User: A loop proline, the first of a pair just ahead of an acidic helix, marks this site on a PadR family transcriptional regulator from Actinomycetes.

The target is: MQFLILGLLLHGPLSAYELRKRFTAGISLFYAASLGGIQRALGVLEAQGRVTKEASAGPGRPKHLYAVTESGRAAWHDWMLSPITESDAEQIGLAKVYLLGSMPPEDRAEVVSLLRRRTAADLERLTALRAEIDATPIPERSRDVARFRRATLDYGIRAHELMVRWLDELESA

The starting nanobody is: QLQLVESGGGLVQAGGSMRLSCAASRNVDGWSMGWHRQAPGKQRELVAKIYTSHIRYADSVKGRFTISRDNTKNTVYLQMNSLKVEDTAVYYCAAYSYPTQKYYWGQGTQVTVSS

Here is the predicted structure of the unmutated complex.
């Protein structure tokens, strides 16, 4: 969440409500975010010196505008260009693609290459696991349980195959 | 609003060294600064860039070229060692602003490497 917020703030200051609005407009398809969750992430980012908070004077309820600092931009940039080490690579990969338009054109290919490399490595591991499972005899009493557990592995393989193709399309577009 | 002026180009023998400089007309702290080059008949390509502590080089120049910056002078440098004829190109200074997502380019300086 923190790096998504930093990326959204690259184009100018936003309130917590405006950040939530941007999450709802597109990011919510792969990343759920509450206003309370966004406010907590902004608090952490402020404590790290990665955003600054300014009170907005105006009619009605006061709102705080958050602006990214130089330290926050640097942290976002380093995150975009780093390999994914987390187990939830799909969500993080989608978050990086969502923000890719905020990078200079010459950096975009490197980000996509890192994502493709991780996805291809995970696909290899899942394919090897499938081969191992398919070579293992299944007792008759376990046949239905094994069938549906095997189906989840098949879904994972198909999802990774899809993601590799999608990333290839981004590189050639 | 931003002007970039390259200097230091010229003619050099293969195996030689040359340093390019790029002076910015205003403060560029927090900007991504870099060098691109364009050889005759080829597309402009990234040579090196520097943003905060992150430095990136094209594979063709790794180990031979070094980018650095002096924020007190608003200047970025490209030290080019072990020059090859293939390094012959117009070298452009580039500055990128994340808040505006705009590139600014210098007019370029010619580097010619003779055998």
């Amino acid at each position: 969440m923190q790096f998504l917020i930093l990326g959204l703030l690259l184009h100018g200051p936003l309130s917590a409500y405006e950040l939530r609005k941007r999450f709802t407009a597109g990011i919510s398809l792969f990343y759920a975010a509450s206003l309370g969750g966004i406010q907590r992430a902004l608090g952490v980012l402020e404590a790290q010196g990665r955003v600054t908070k300014e009170a907005s004077a105006g009619p009605g309820r006061p709102k705080h505008l958050y602006a990214v600092t130089e330290s926050g931009r640097a942290a976002w940039h380093d995150w975009m260009l780093s390999p994914i080490t987390e187990s939830d690579a799909e969500q993080i990969g989608l978050a990086k693609v969502y923000l890719l338009g905020s990078m200079p054109p010459e950096d975009r290919a490197e980000v996509v290459s890192l994502l493709r490399r991780r996805t291809a490595a995970d696909l290899e591991r899942l394919t090897a696991l499938r081969a191992e499972i398919d070579a293992t005899p299944i007792p008759e009493r376990s046949r239905d349980v094994a069938r549906f557990r095997r189906a989840t592995l098949d879904y994972g393989i198909r999802a990774h195959e899809l993601m590799v193709r999608w990333l290839d399309e981004l590189e050639s577009a | 609003q931003l002007q970039l002026v390259e200097s230091g180009g010229g003619l050099v023998q293969a195996g030689g060294s040359m340093r390019l400089s790029c002076a910015a007309s205003r403060n560029v702290d927090g900007w991504s600064m870099g060098w691109h080059r364009q050889a005759p008949g080829k597309q402009r390509e990234l040579v090196a860039k520097i943003y905060t502590s992150h430095i990136r080089y094209a594979d063709s120049v790794k180990g031979r070229f070094t980018i650095s910056r002096d924020n007190t002078k608003n200047t970025v440098y490209l030290q080019m060692n072990s020059l090859k004829v293939e390094d012959t190109a117009v070298y452009y200074c580039a500055a990128y602003s994340y808040p505006t997502q705009k590139y600014y380019w210098g007019q370029g300086t010619q580097v010619t490497v003779s055998s």

How do they meet?

Reply: All the structures and outcomes here are computed predictions, untested by experiment. Numbering runs sequentially along each chain, without an antibody scheme.

That proline, target Pro104, meets Tyr96, Tyr98 and Tyr103 of the binder's CDR3 loop. In CDR2, Lys49 and Arg56 face the target's acidic Glu106, Asp107 and Glu110, while Tyr51 and His54 lie against target His77. Each trial alters the incumbent, the best binder so far.

User: What comes of swapping His54 to Gln, Arg56 to Asn and Tyr98 to Phe?

Reply: This is a far poorer predicted binder, with no reliable placement on the target. Neutral Asn cannot keep Arg56's salt bridges to target Asp107 and Glu110, a plausible cost, though the swaps cannot be judged separately.

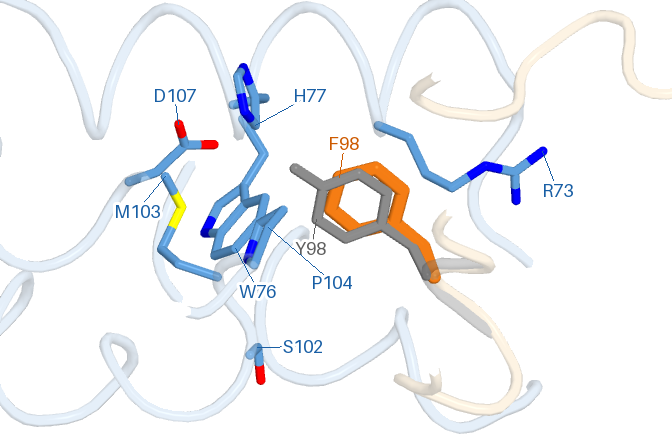
Tyr98 to Phe near target Trp76 and Pro104, with the old side chain gray, the new one orange and target residues blue. Dashes in these pictures mark polar contacts in a single prediction; some don't hold up in repeat predictions, and the text doesn't count them.

User: And Tyr51 to His with Gln101 to Asn in CDR3?

Reply: The pair is predicted to weaken binding greatly, and its contacts are uncertain. Tyr51 rests against target His77, and Gln101 hydrogen-bonds to target His11 and the Gly101 backbone. Shorter replacements may not reach.

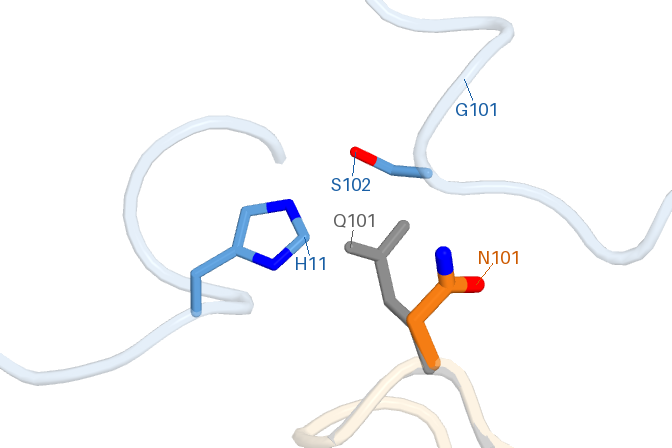
Gln101 to Asn, laid onto the earlier design's pose, beside target His11, Gly101 and Ser102.

User: What about Gly30 to Asn in CDR1, His54 to Asn and Arg56 to His?

Reply: It is a poorer predicted binder whose position is unsettled. In the incumbent, the Gly30 backbone bonds to target Glu70 and His54 touches target His77 and Leu81. Asn54 offers less surface, and a mostly neutral His56 probably serves the acidic patch less well.

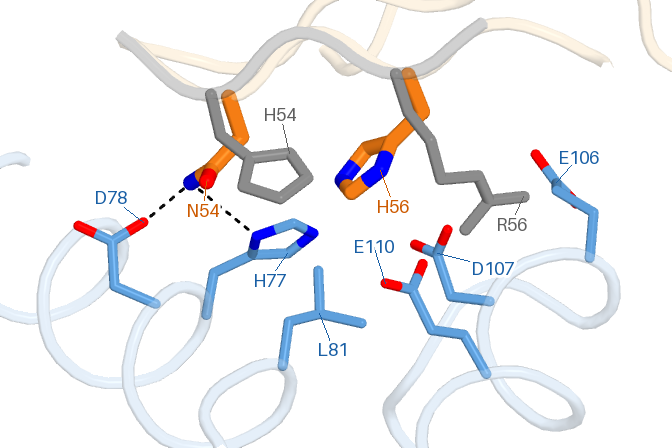
Arg56 to His and His54 to Asn, with target His77, Leu81, Asp107 and Glu110.

User: How about Tyr51 to His, Arg56 to Asn and, in CDR3, Pro99 to Glu?

Reply: Predicted binding is much weaker, with no trustworthy arrangement. Pro99 only grazes target Leu10 and His11. Removing Arg56's charge while adding an acid may be unfavorable at this acidic site, as may shrinking the ring beside target His77.

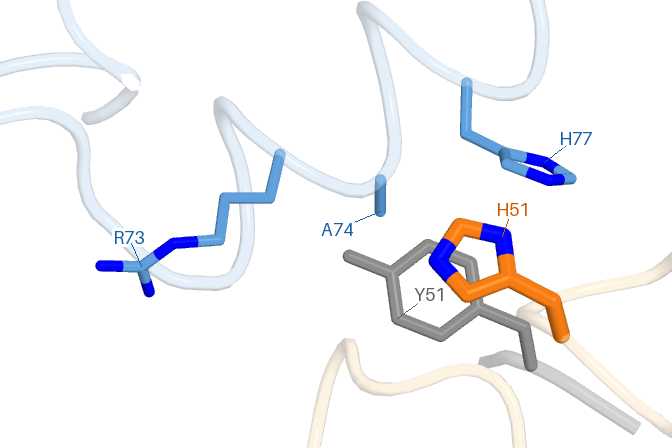
Tyr51 to His beside target Arg73, Ala74 and His77.

User: What happens with Ser32 to Ile in CDR1 and Arg56 to Lys?

Reply: This is a far better predicted binder and becomes the incumbent. Ser32 has no consistent partner, whereas Ile32 lies against target Pro104, a natural match of nonpolar surfaces. Lys56 keeps the salt bridges to target Asp107 and Glu110 but drops arginine's bond to the Glu106 backbone. Binder Tyr51 gains a hydrogen bond to the target's Ala74 backbone, and His54 shifts from target His77 to Asp78. Either swap could drive the gain.

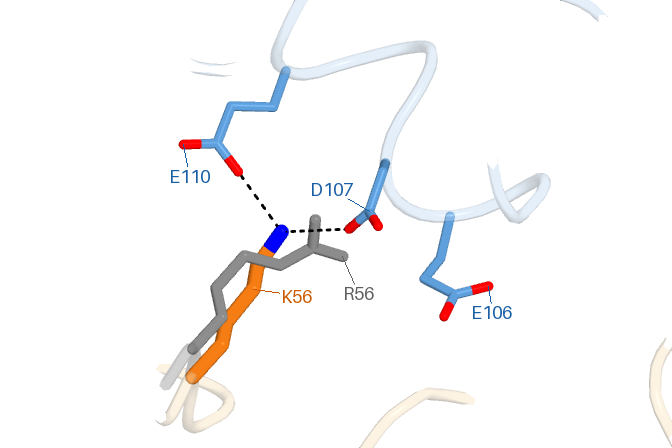
Arg56 to Lys with target Glu106, Asp107 and Glu110.

User: From there, Lys49 to Arg and Tyr98 to Asp?

Reply: These are predicted to weaken binding sharply, leaving the pose in doubt. Tyr98 now nestles among target Leu10, Arg73, Trp76, His77, Ser102 and Pro104, where a small charged group would probably be costly to bury. Arg49 keeps the charge that pairs with target Glu106 and Asp107, but changes its shape.

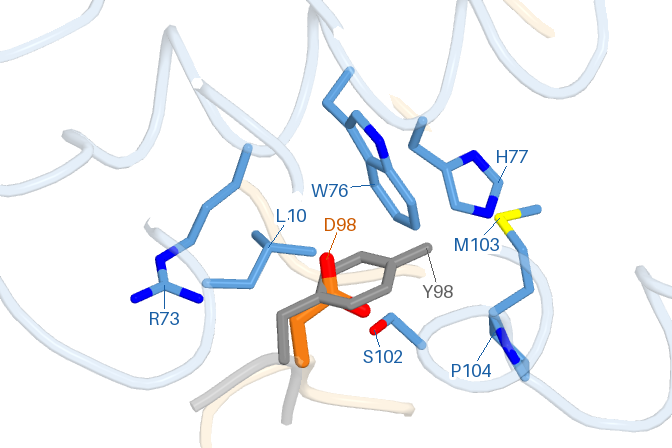
Tyr98 to Asp among target Leu10, Arg73, Trp76 and His77.

User: And Ile32 to Val, Tyr51 to Arg and Lys56 to Arg?

Reply: The result is a much poorer predicted binder that cannot be placed reliably. Valine trims the side chain touching target Pro104, and Arg51 replaces a ring against target Ala74 and His77 with a flexible cation. Either may hurt, as may restoring Arg56.

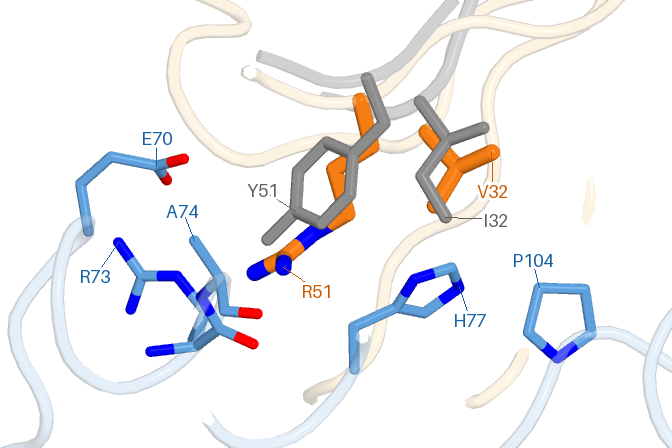
Tyr51 to Arg and Ile32 to Val, with target Ala74, His77 and Pro104.

User: What of Lys49 to Phe with Pro99 to Met?

Reply: Binding is predicted to weaken greatly, and the new contacts are unclear. Phenylalanine cannot form Lys49's salt bridges to target Glu106 and Asp107, and replacing proline may also loosen CDR3.

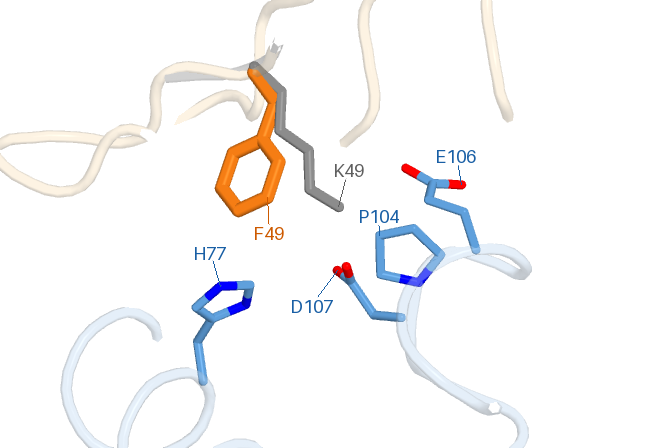
Lys49 to Phe, laid onto the earlier design's pose, near target Glu106 and Asp107.

User: How do Gln101 to Tyr and Tyr103 to Phe fare?

Reply: They make a far poorer predicted binder. Tyr101 preserves glutamine's hydrogen bonds to target His11 and Ser102. Phe103 stays against target Pro104 and Pro105 but loses tyrosine's contact and hydrogen bond with Glu106. That suggests the hydroxyl matters, although extra bulk at binder position 101 could contribute.

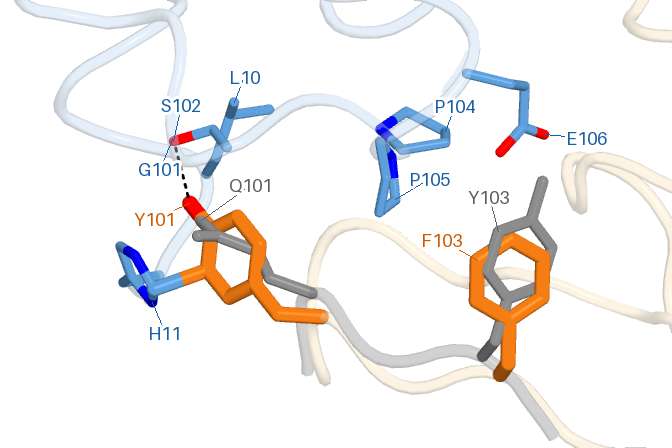
Gln101 to Tyr and Tyr103 to Phe, with target His11, Ser102, Pro104 and Glu106.

User: And Asp29 to Asn in CDR1, with Gln101 to His?

Reply: This trial is predicted to weaken binding. Binder residue 29 only brushes target Glu70 either way. His101 keeps the hydrogen bond to target His11 but loses that to Ser102, perhaps because a ring adapts less readily than glutamine's flexible amide.

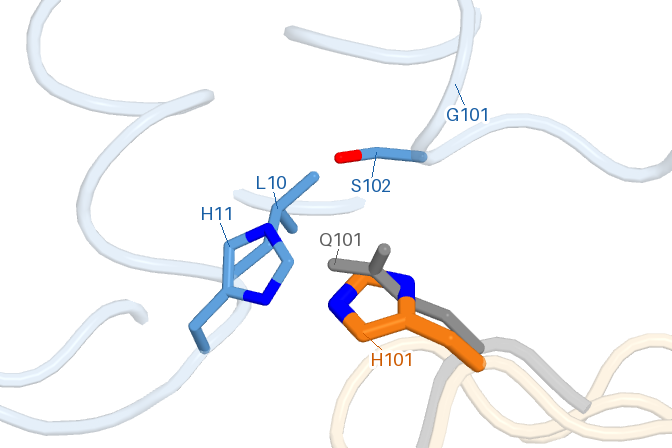
Gln101 to His beside target His11 and Ser102.

User: What about Gly30 to Ser and Tyr96 to Trp?

Reply: Predicted binding is essentially unchanged, so the incumbent stays. Ser30 makes fuller contact with target Glu70, and Trp96 extends beyond target Met103 and Pro104 to Pro105. Binder residues 96 and 101 lose their hydrogen bonds to target Ser102, as does Tyr51 to target Ala74, possibly cancelling the added packing.

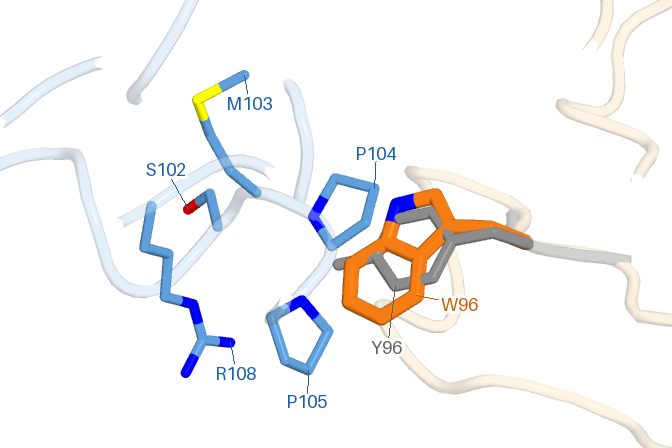
Tyr96 to Trp beside target Met103, Pro104 and Pro105.

User: How about His54 to Tyr, Pro99 to Ser and Gln101 to Pro?

Reply: That is a poorer predicted binder. Tyr54 trades target Asp78 for His77 and Leu81, and the Ser99 backbone bonds to target His11. Pro101, however, lacks glutamine's hydrogen bonds to target His11 and Ser102, which may outweigh those additions.

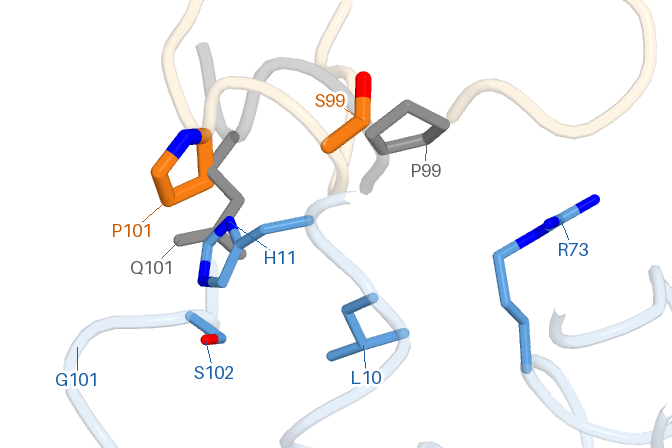
Gln101 to Pro and Pro99 to Ser near target Leu10, His11 and Ser102.

User: And Tyr98 to Thr, Gln101 to His and Tyr103 to His?

Reply: Together they are predicted to weaken binding severely, and no dependable pose emerges. Threonine probably cannot fill Tyr98's space beside target Trp76, while the histidines may miss the bonds to target Ser102 and Glu106.

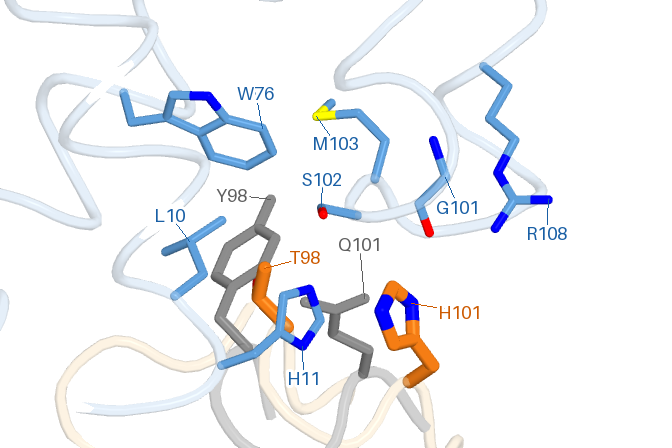
Tyr98 to Thr and Gln101 to His, with target His11, Trp76 and Ser102.

User: What do Tyr51 to Val and Gln101 to Ser do?

Reply: They give a poorer predicted binder. Val51 still touches target His77 but loses Ala74, and Ser101 scarcely reaches target His11 and Ser102. Binder Tyr98 also slips off target Ser102 and Pro104. Both replacements seem too short.

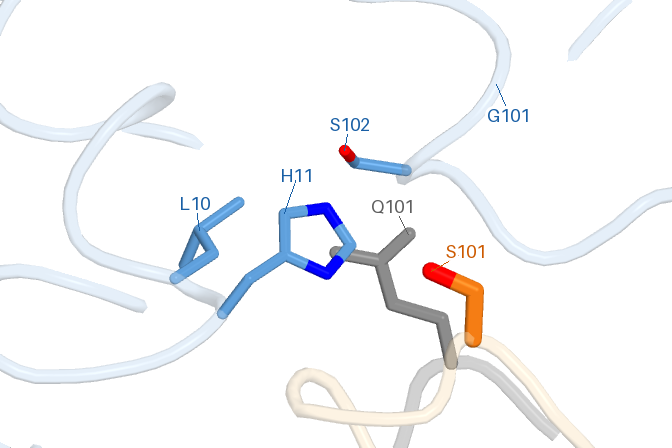
Gln101 to Ser beside target His11, Gly101 and Ser102.

User: And Lys56 to Leu with Tyr96 to His?

Reply: Predicted binding falls steeply, with the geometry unresolved. Leucine cannot pair with target Asp107 and Glu110, echoing the earlier trials that remove this charge. His96 may also cover target Met103 and Pro104 less fully than tyrosine.

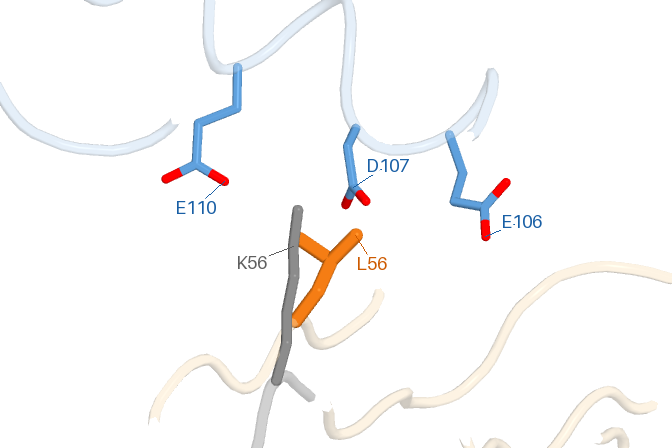
Lys56 to Leu with target Glu106, Asp107 and Glu110.

User: What about Gly30 to Ser, Tyr96 to Trp and Tyr98 to Phe?

Reply: This is a better predicted binder, and all three swaps enter the incumbent. Ser30 only skims target Glu70 and Arg73. Trp96 spans target Ser102 through Pro105, keeping the hydrogen bond to the Ser102 backbone. Phe98 retains target Leu10, Arg73 and Trp76 but gives up His77, Ser102 and Pro104, and the binder's Pro99 backbone gains a bond to target His11.

Since the first two swaps without the third leave predicted binding level, Phe98 makes the difference in this setting. Dropping its hydroxyl may let CDR3 settle around the larger Trp96.

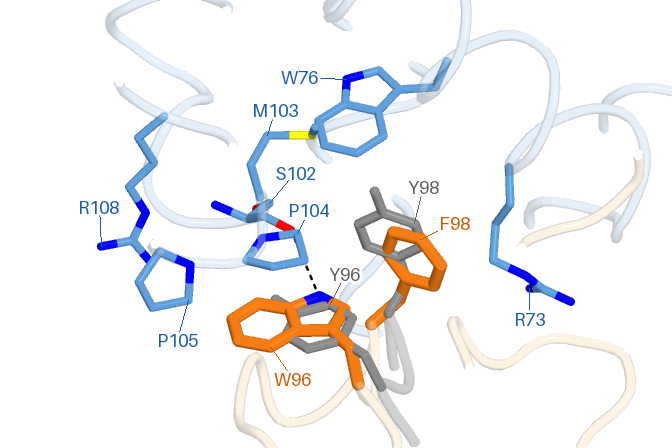
Tyr98 to Phe and Tyr96 to Trp, with target Arg73, Trp76, Ser102 and Pro104.

User: How do Asp29 to Asn and Tyr51 to Trp compare?

Reply: They are predicted to weaken binding greatly. Asn29 loses a faint contact with target Glu70. Trp51 leaves target Arg73 and Ala74, reaches Leu81 and hydrogen-bonds to His77 and Asp78. Elsewhere, binder Leu46, Pro99 and Tyr103 lose interactions with target Glu106, His11 and Pro105, respectively, so the bulky ring may be displacing the nanobody.

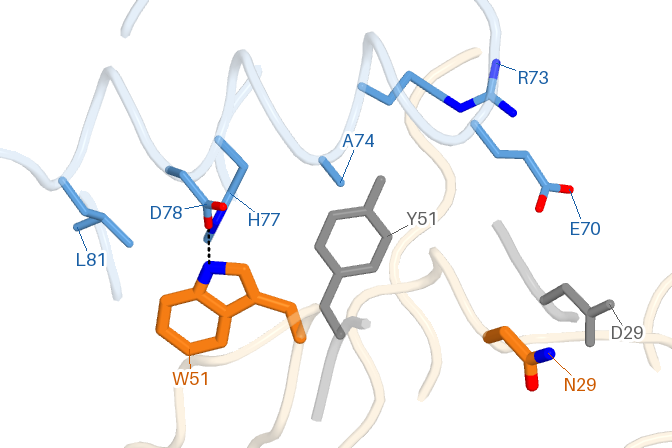
Tyr51 to Trp and Asp29 to Asn, with target Glu70, His77, Asp78 and Leu81.

User: And His54 to Tyr with Pro99 to Ser?

Reply: The pair is predicted to strengthen binding and is carried forward. His54 hardly reaches target His77 in the incumbent, whereas the larger Tyr54 lies against His77 and Leu81. Ser99 keeps the backbone bond to target His11, and binder Phe98 gains contact with target His77. The earlier setback with these swaps may therefore stem from Pro101, though the background also differs.

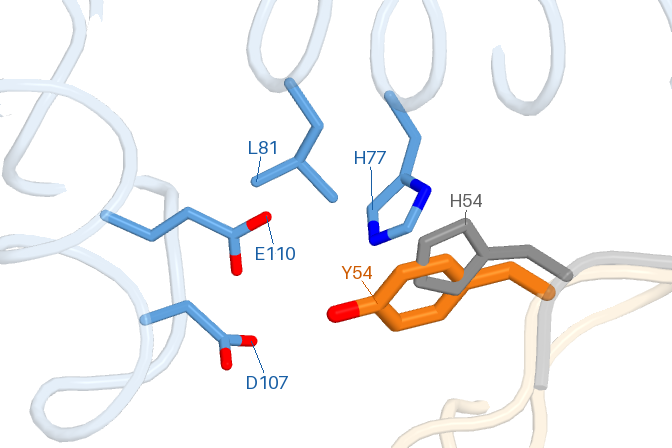
His54 to Tyr beside target His77 and Leu81.

User: Which design is best overall?

Reply: This incumbent, a far better predicted binder than the start, with a confidently modelled interface. It carries Gly30 to Ser, Ser32 to Ile, His54 to Tyr, Arg56 to Lys, Tyr96 to Trp, Tyr98 to Phe and Pro99 to Ser.

Its sequence is: QLQLVESGGGLVQAGGSMRLSCAASRNVDSWIMGWHRQAPGKQRELVAKIYTSYIKYADSVKGRFTISRDNTKNTVYLQMNSLKVEDTAVYYCAAWSFSTQKYYWGQGTQVTVSS

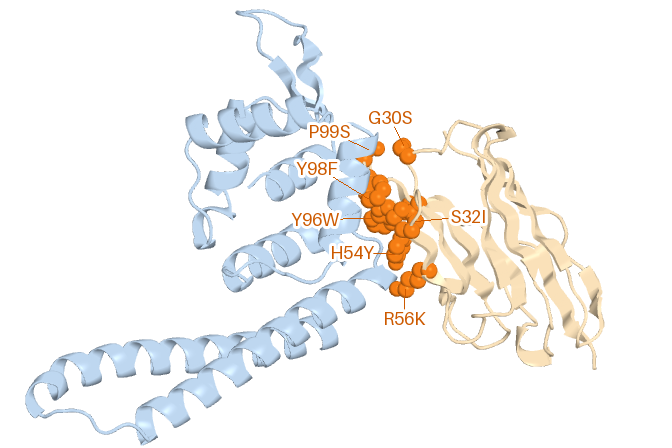
The final complex, with the target pale blue, the binder pale orange and side chains that differ from the start as orange spheres.

User: What does this target want from a binder?

Reply: The predictions favor nonpolar and aromatic cover around target Pro104, supplied by binder Ile32, Trp96 and Tyr103, whose hydroxyl also reaches target Glu106. They favor lysines at binder positions 49 and 56, facing target Glu106, Asp107 and Glu110. Along the target helix from Arg73 to Leu81, they favor the binder rings Tyr51, Tyr54 and Phe98. Near target His11 and Ser102, the binder's residue 99 backbone and Gln101 provide hydrogen bonds.

Because the swaps come in groups, most single-position preferences remain inferences. With that caveat, the predictions argue against neutralizing either binder lysine, putting a small or acidic residue at 98, or replacing Tyr51, Gln101 or Tyr103, even with close chemical relatives.